# Fitting a nanobody to the helices of SigV

A helical surface that mixes oily and polar side chains poses a chemical problem: a binder must cover the oily ones without leaving the polar ones cut off from water and partners. This site on SigV, an RNA polymerase sigma factor from Bacillota, set valine, leucine and isoleucine among glutamines and acidic residues. All structures here were predicted, and the binding outcomes were computed from their interfaces rather than measured.

Target sequence: MKQDIYDLTVAYILENQEKCYRLAYSYVQDRDSALDVVQNSICQALEKCWGLRNPAAMKTWFYRIVVNEALQYLRKNKKEISTEPSEIREEPYQEYGFEKADMDSNEVYEEIQKLPEDMKTVIILRFYEELSLQEISEVTKTNLSTVKSRLYAALKKLQKGLEEINYEKA

Starting nanobody: EVQLVESGGGLVQPGGSLTLSCAASGSSFSILNAAWYRQAPGKKRELVAGIFFNGAPYYADSVKGRFTISRDNAKNSVYLQMNSLRAEDTAVYYCAVLLLNGGPELHWGQGTLVTVSS

Structure prediction before any mutation:
Amino acid sequence: MKQDIYDLTVAYILENQEKCYRLAYSYVQDRDSALDVVQNSICQALEKCWGLRNPAAMKTWFYRIVVNEALQYLRKNKKEISTEPSEIREEPYQEYGFEKADMDSNEVYEEIQKLPEDMKTVIILRFYEELSLQEISEVTKTNLSTVKSRLYAALKKLQKGLEEINYEKA
Amino acid sequence: EVQLVESGGGLVQPGGSLTLSCAASGSSFSILNAAWYRQAPGKKRELVAGIFFNGAPYYADSVKGRFTISRDNAKNSVYLQMNSLRAEDTAVYYCAVLLLNGGPELHWGQGTLVTVSS
Repeated sequence: MKQDIYDLTVAYILENQEKCYRLAYSYVQDRDSALDVVQNSICQALEKCWGLRNPAAMKTWFYRIVVNEALQYLRKNKKEISTEPSEIREEPYQEYGFEKADMDSNEVYEEIQKLPEDMKTVIILRFYEELSLQEISEVTKTNLSTVKSRLYAALKKLQKGLEEINYEKA
Repeated sequence: EVQLVESGGGLVQPGGSLTLSCAASGSSFSILNAAWYRQAPGKKRELVAGIFFNGAPYYADSVKGRFTISRDNAKNSVYLQMNSLRAEDTAVYYCAVLLLNGGPELHWGQGTLVTVSS
């Protein structure tokens, strides 16, 4: 019977609404917009949960719903975000010197907002939601190799953007 | 400041009824979602019923058909009507309310005891 998946989905949502809001806020940077995204995400999750065949995938499944709702909101209300996959050089993943704590400044948030959708999503999921690269692969429906390359490219763009800001202020 | 006030608990015979209420003090916020949990001695707290911002309810299997959750947005209140009470329903009941006050904040009531006993 599919009632068990509905029960699990409700319990998951009720326990994770604050986190859901913070994820939405990372994209839209506005309280009322983030609440709209959260409310839409809850409605979508409750309507679609009957299609979730593996309850162990609840977290990544729900994250995908929130990310998609947030990106749709941005496309509808801001009209400035590229929806096409970014061109990425194939390079091995390398850990840059960014720390999680470095991701909390307003300057970093602003630079993240300038990233293409696919890079923005990987940065948000990795550093603000602390998802593993495998989990990000599942959320984005993107193979692990591409997730790694996308993360690397996103970090390089952030580092370059932050260096330009510091130069201009000097 | 937000405070949740739970009421309506007490001693009741099997087959009886109680109405629990949970009122949020103040008028500067909105209730986004609410739920009732219960905790019997020696057991983990469990979700009993929930109500979403659009009024859609959820019920645990153990209480379906006997309990009804409702909300009055004008009074910032959430209610749990409990009918056909059983000894197994004996627990401390907690409301949990997700309030919008700046950002969303989860608030818990102090708990109200329901005892179902002959």

Numbering is sequential along each chain, not an antibody scheme. Every mutation was in the nanobody, and each design was built on and compared with the incumbent, the best so far.

Design 1. F53S and Y58W, both in CDR2, gave much lower predicted affinity. F53 had rested against target Q39, and Y58 against target Y6, D7 and V10. The variant could not be placed reliably, leaving it unclear whether losing one ring or enlarging the other mattered more.

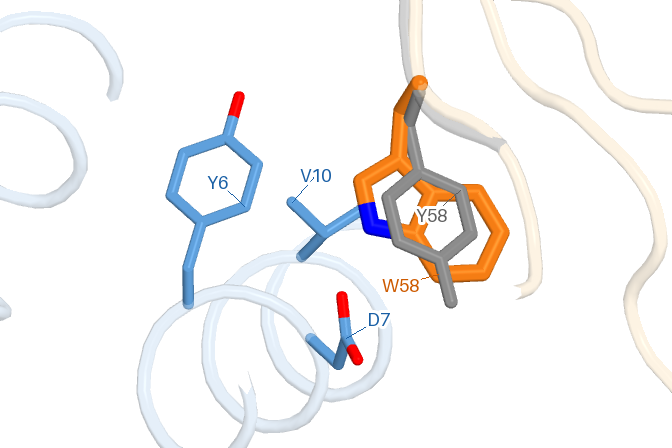
Y58W overlaid on the earlier pose near target Y6, D7 and V10, with the old side chain gray, the new one orange and target residues blue. The close-ups each come from a single predicted structure, whose polar contacts are dashed; the text follows the consensus of the predictions, so the two can differ.

Design 2. In CDR3, P104I and E105H were predicted to destabilize the complex severely. P104 had lain against target Y21, while E105 only grazed target E18. No dependable pose emerged. Proline's rigidity may have shaped the loop, though neither mutation was tested alone.

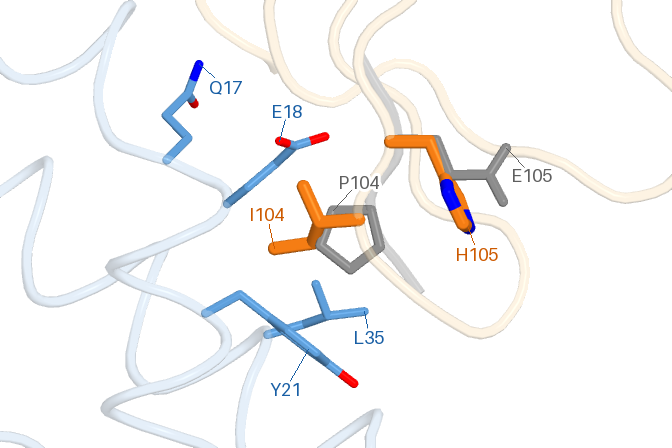
P104I and E105H on the earlier pose, with target Q17, E18, Y21 and L35.

Design 3. F53P alone lowered predicted affinity sharply. The aromatic ring that had met target Q39 was gone, and the binding arrangement became uncertain. Proline probably lacked the reach, and may also have distorted CDR2.

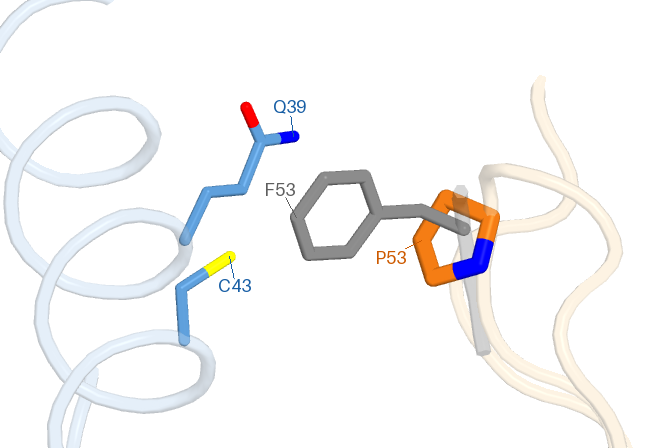
F53P on the earlier pose, beside target Q39 and C43.

Design 4. With P57T in CDR2 and N101G in CDR3, predicted affinity was higher, and this became the incumbent. Neither original residue had touched SigV consistently; T57 now brushed target Y6, while G101 still lacked a steady partner. Elsewhere, binder L32, F52 and F53 gained contacts with target Q39, I13 and I42, respectively, and Y58 left target Y6. Freer backbones may have let the loops settle, but neither mutation could be credited separately.

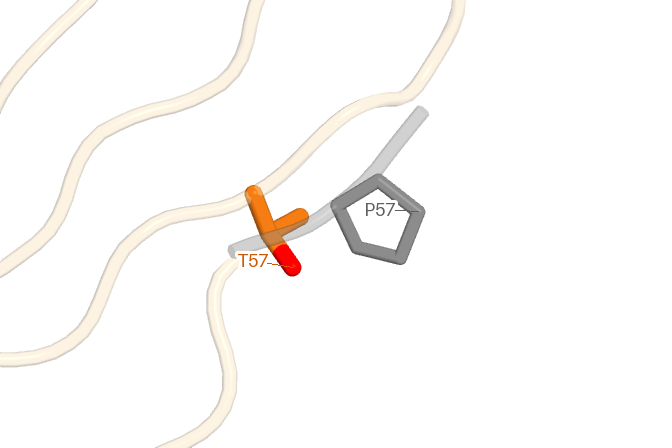
P57T, with no target residue near enough to draw.

Design 5. F53Y and the CDR3 mutation L106S were together predicted to destabilize the complex. F53 had covered target Q39, I42 and C43, whereas tyrosine met L35 and Q39. S106 hydrogen-bonded to target E18 but lacked leucine's packing there. Both hydroxyl-bearing replacements may have cost useful nonpolar contact.

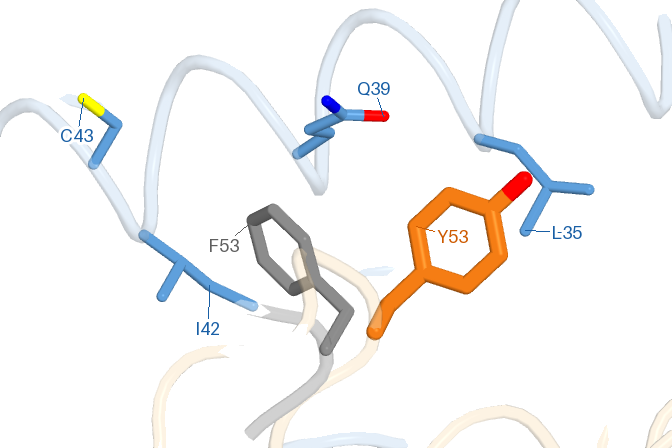
F53Y among target L35, Q39, I42 and C43.

Design 6. Pairing F53I with Y58W left predicted affinity far lower. The original rings had spanned target Q39, I42 and C43 from position 53, and D7, V10 and A11 from position 58. No trustworthy pose showed what replaced those contacts, but keeping both positions hydrophobic was apparently not enough.

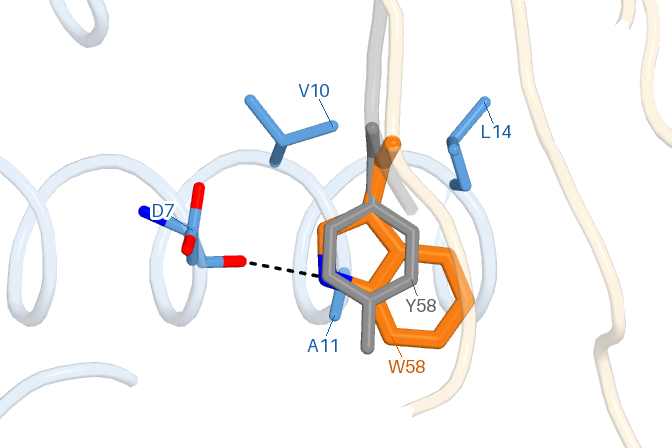
Y58W with target D7, V10, A11 and L14.

Design 7. G50E, in CDR2, was predicted to destabilize the complex greatly. Glycine had just reached target L14; glutamate instead formed a salt bridge with target K160 in a different pose. A charged side chain probably fitted poorly beside the leucine, and the new ion pair did not compensate.

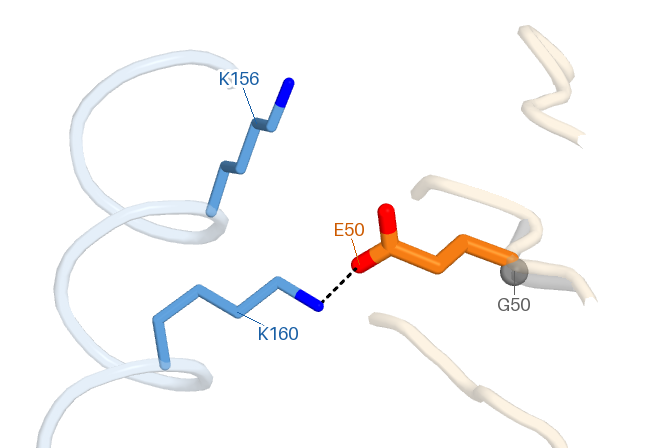
G50E near target K156 and K160, with the old binder overlaid on the new pose.

Design 8. Predicted affinity was lower with L106P. Leucine had both leaned on target E18 and made a backbone hydrogen bond to it, while proline kept only a glancing contact. Proline's lack of a backbone NH could explain the lost bond. Binder E105 also moved against target E18, bringing two negative charges together.

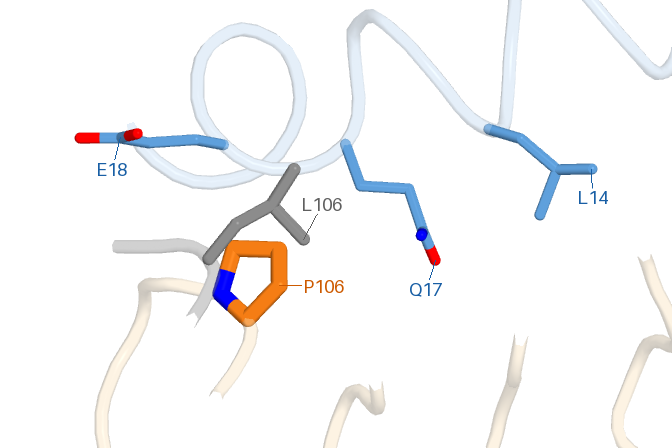
L106P beside target L14, Q17 and E18.

Design 9. The CDR2 pair F52I and Y58K produced much lower predicted affinity. I52 kept target V10, I13 and L14 but lost I42 and L46. K58 retained only target A11, making no salt bridge with D7. Framework L47 also lost target A11 and L14, suggesting a broader loosening along that helix.

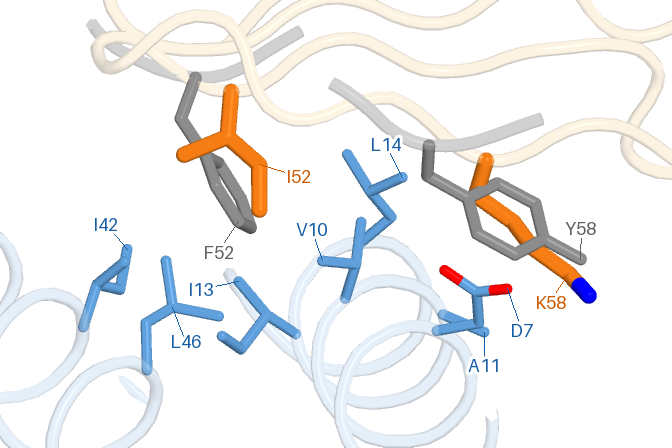
F52I and Y58K with target D7, V10, A11, I13, L14, I42 and L46.

Design 10. P104F and E105P, which moved the CDR3 proline one place along, were predicted to destabilize the complex strongly. P104 had met target Y21 and E105 had skimmed target E18, but their replacements could not be located with confidence. The loop may have depended on where its proline sat.

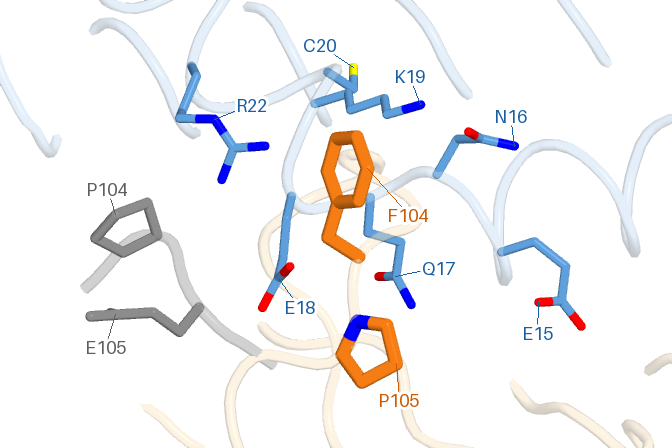
P104F and E105P on the earlier pose, near target residues including Q17, E18 and R22.

Design 11. After G50H and F53Q, predicted affinity was far lower, and no convincing pose formed. Histidine may have crowded target L14, which glycine had scarcely touched, while glutamine was probably a poor substitute for the ring against target Q39, I42 and C43.

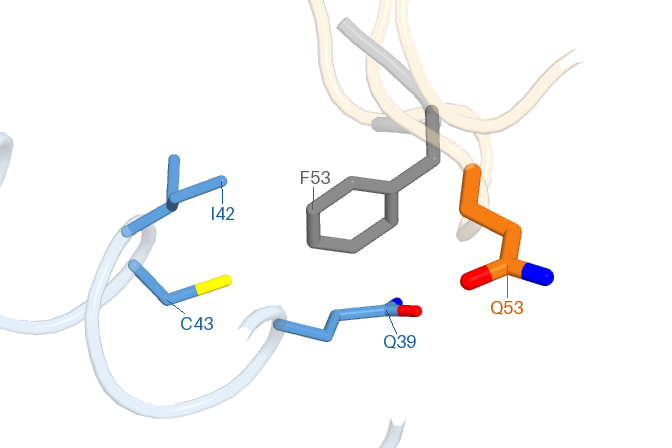
F53Q beside target Q39, I42 and C43.

Design 12. L100W, in CDR3, left predicted affinity essentially unchanged, so the incumbent stayed. Leucine had contacted target L35; tryptophan added Y21, Y25, R31 and A34. However, binder N33 lost its packing against target Q17, and F52 lost target L46. The gains and losses may have cancelled.

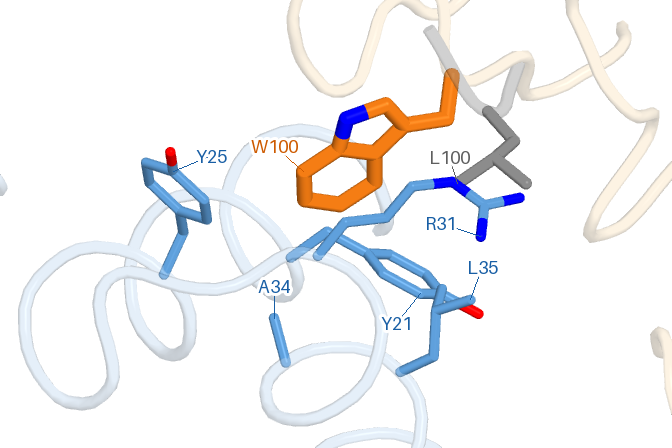
L100W with target Y21, Y25, R31, A34 and L35, the old binder overlaid on the new pose.

Design 13. F52Y with E105H was predicted to destabilize the complex. Tyrosine kept phenylalanine's packing partners and added hydrogen bonds to the backbone of target V10 and L14. H105, like the glutamate before it, hardly engaged target E18. The contacts did not explain the decline, though burying a hydroxyl can cost more than its bonds repay.

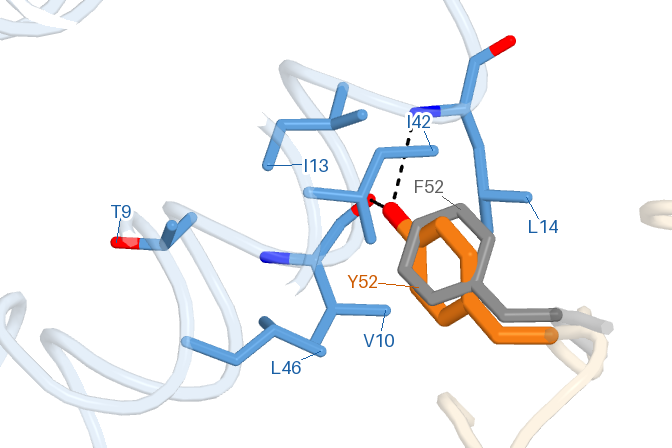
F52Y among target T9, V10, I13, L14, I42 and L46.

Design 14. Combining F52R and P104L drove predicted affinity far lower. In an altered pose, R52 abandoned the hydrophobic patch for salt bridges with target D4 and D7 and contact with Y6. Position 104 moved from target Y21 to I13, L14 and I42. That oily patch plausibly suited leucine better than a charged arginine.

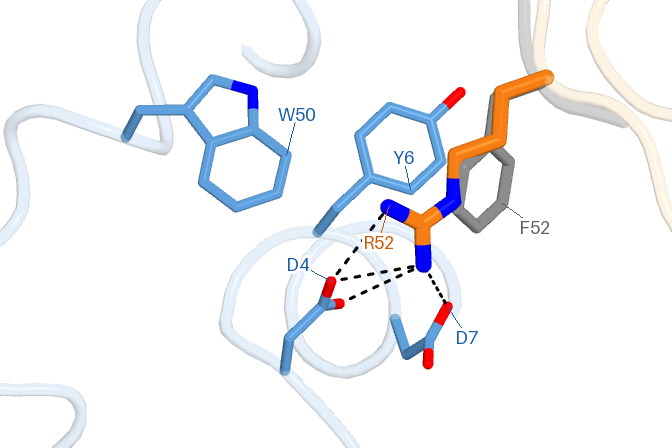
F52R near target D4, Y6, D7 and W50, with the old binder overlaid on the new pose.

Design 15. F52L was predicted to stabilize the complex substantially, making this the new incumbent. Leucine held target V10, I13 and L14 while giving up I42 and L46. Binder N33 lost packing against target Q17, and framework D61 no longer sat near the like-charged target D7. A more comfortable fit or reduced repulsion may have helped, but the contacts alone did not explain so large a gain.

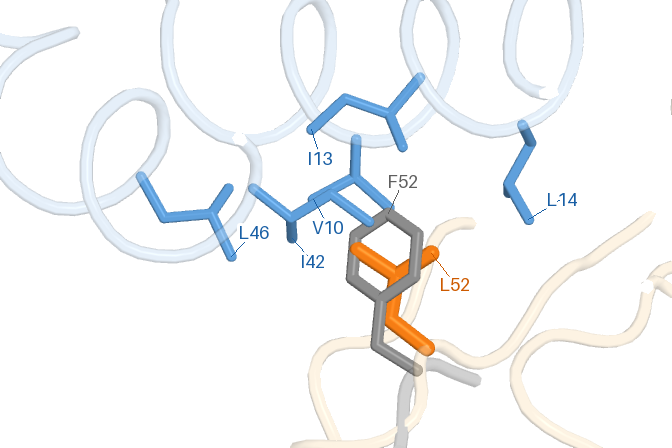
F52L with target V10, I13, L14, I42 and L46.

Design 16. Y58R and L106G resulted in much lower predicted affinity. R58 kept target V10 and A11 but lost D7, despite their opposite charges. G106 preserved the backbone hydrogen bond to target E18 without leucine's packing against Q17 and E18. Binder L47 also lost target L14 and E15, so thinner packing was a likely cause.

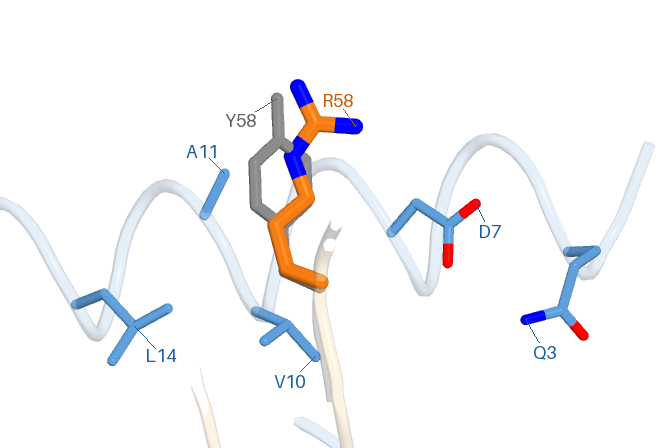
Y58R near target Q3, D7, V10, A11 and L14.

The best overall was design 15, carrying F52L, P57T and N101G. It had a confidently modelled interface and far higher predicted affinity than the start.

Final sequence: EVQLVESGGGLVQPGGSLTLSCAASGSSFSILNAAWYRQAPGKKRELVAGILFNGATYYADSVKGRFTISRDNAKNSVYLQMNSLRAEDTAVYYCAVLLLGGGPELHWGQGTLVTVSS

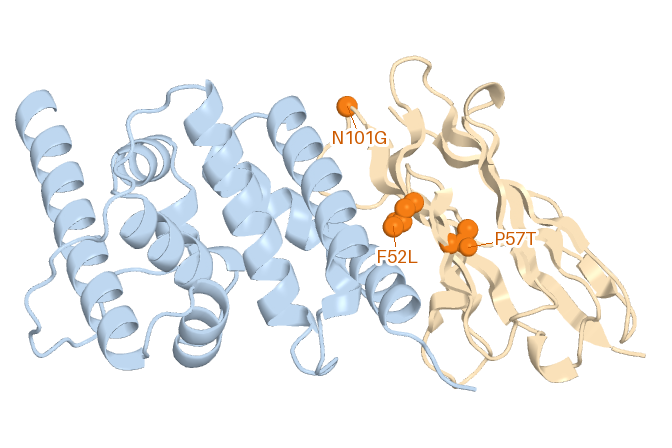
The final complex, with SigV pale blue, the nanobody pale orange and side chains that differ from the start as orange spheres.

The predictions favored a hydrophobic CDR2: leucine at 52 against target V10, I13 and L14, phenylalanine at 53 against target Q39, I42 and C43, and tyrosine at 58 across target D7, V10 and A11, with framework L47 alongside. They also favored a small residue at 50, and T57 and G101 as a pair. In CDR3, the preferred design kept proline at 104 against target Y21 and leucine at 106, which offered target E18 both packing and a backbone hydrogen bond. Position 100 accepted leucine or tryptophan. Polar links joined binder N33 to target Q17 and binder K64 to target D7.

The clearest things to avoid were glutamate at 50 and proline at 53 or 106. Charges at 52 or 58 and polar replacements at 53 also fared poorly, though only tested in pairs. Overall, the predictions favored well-fitted nonpolar side chains over extra bulk or added polar bonds.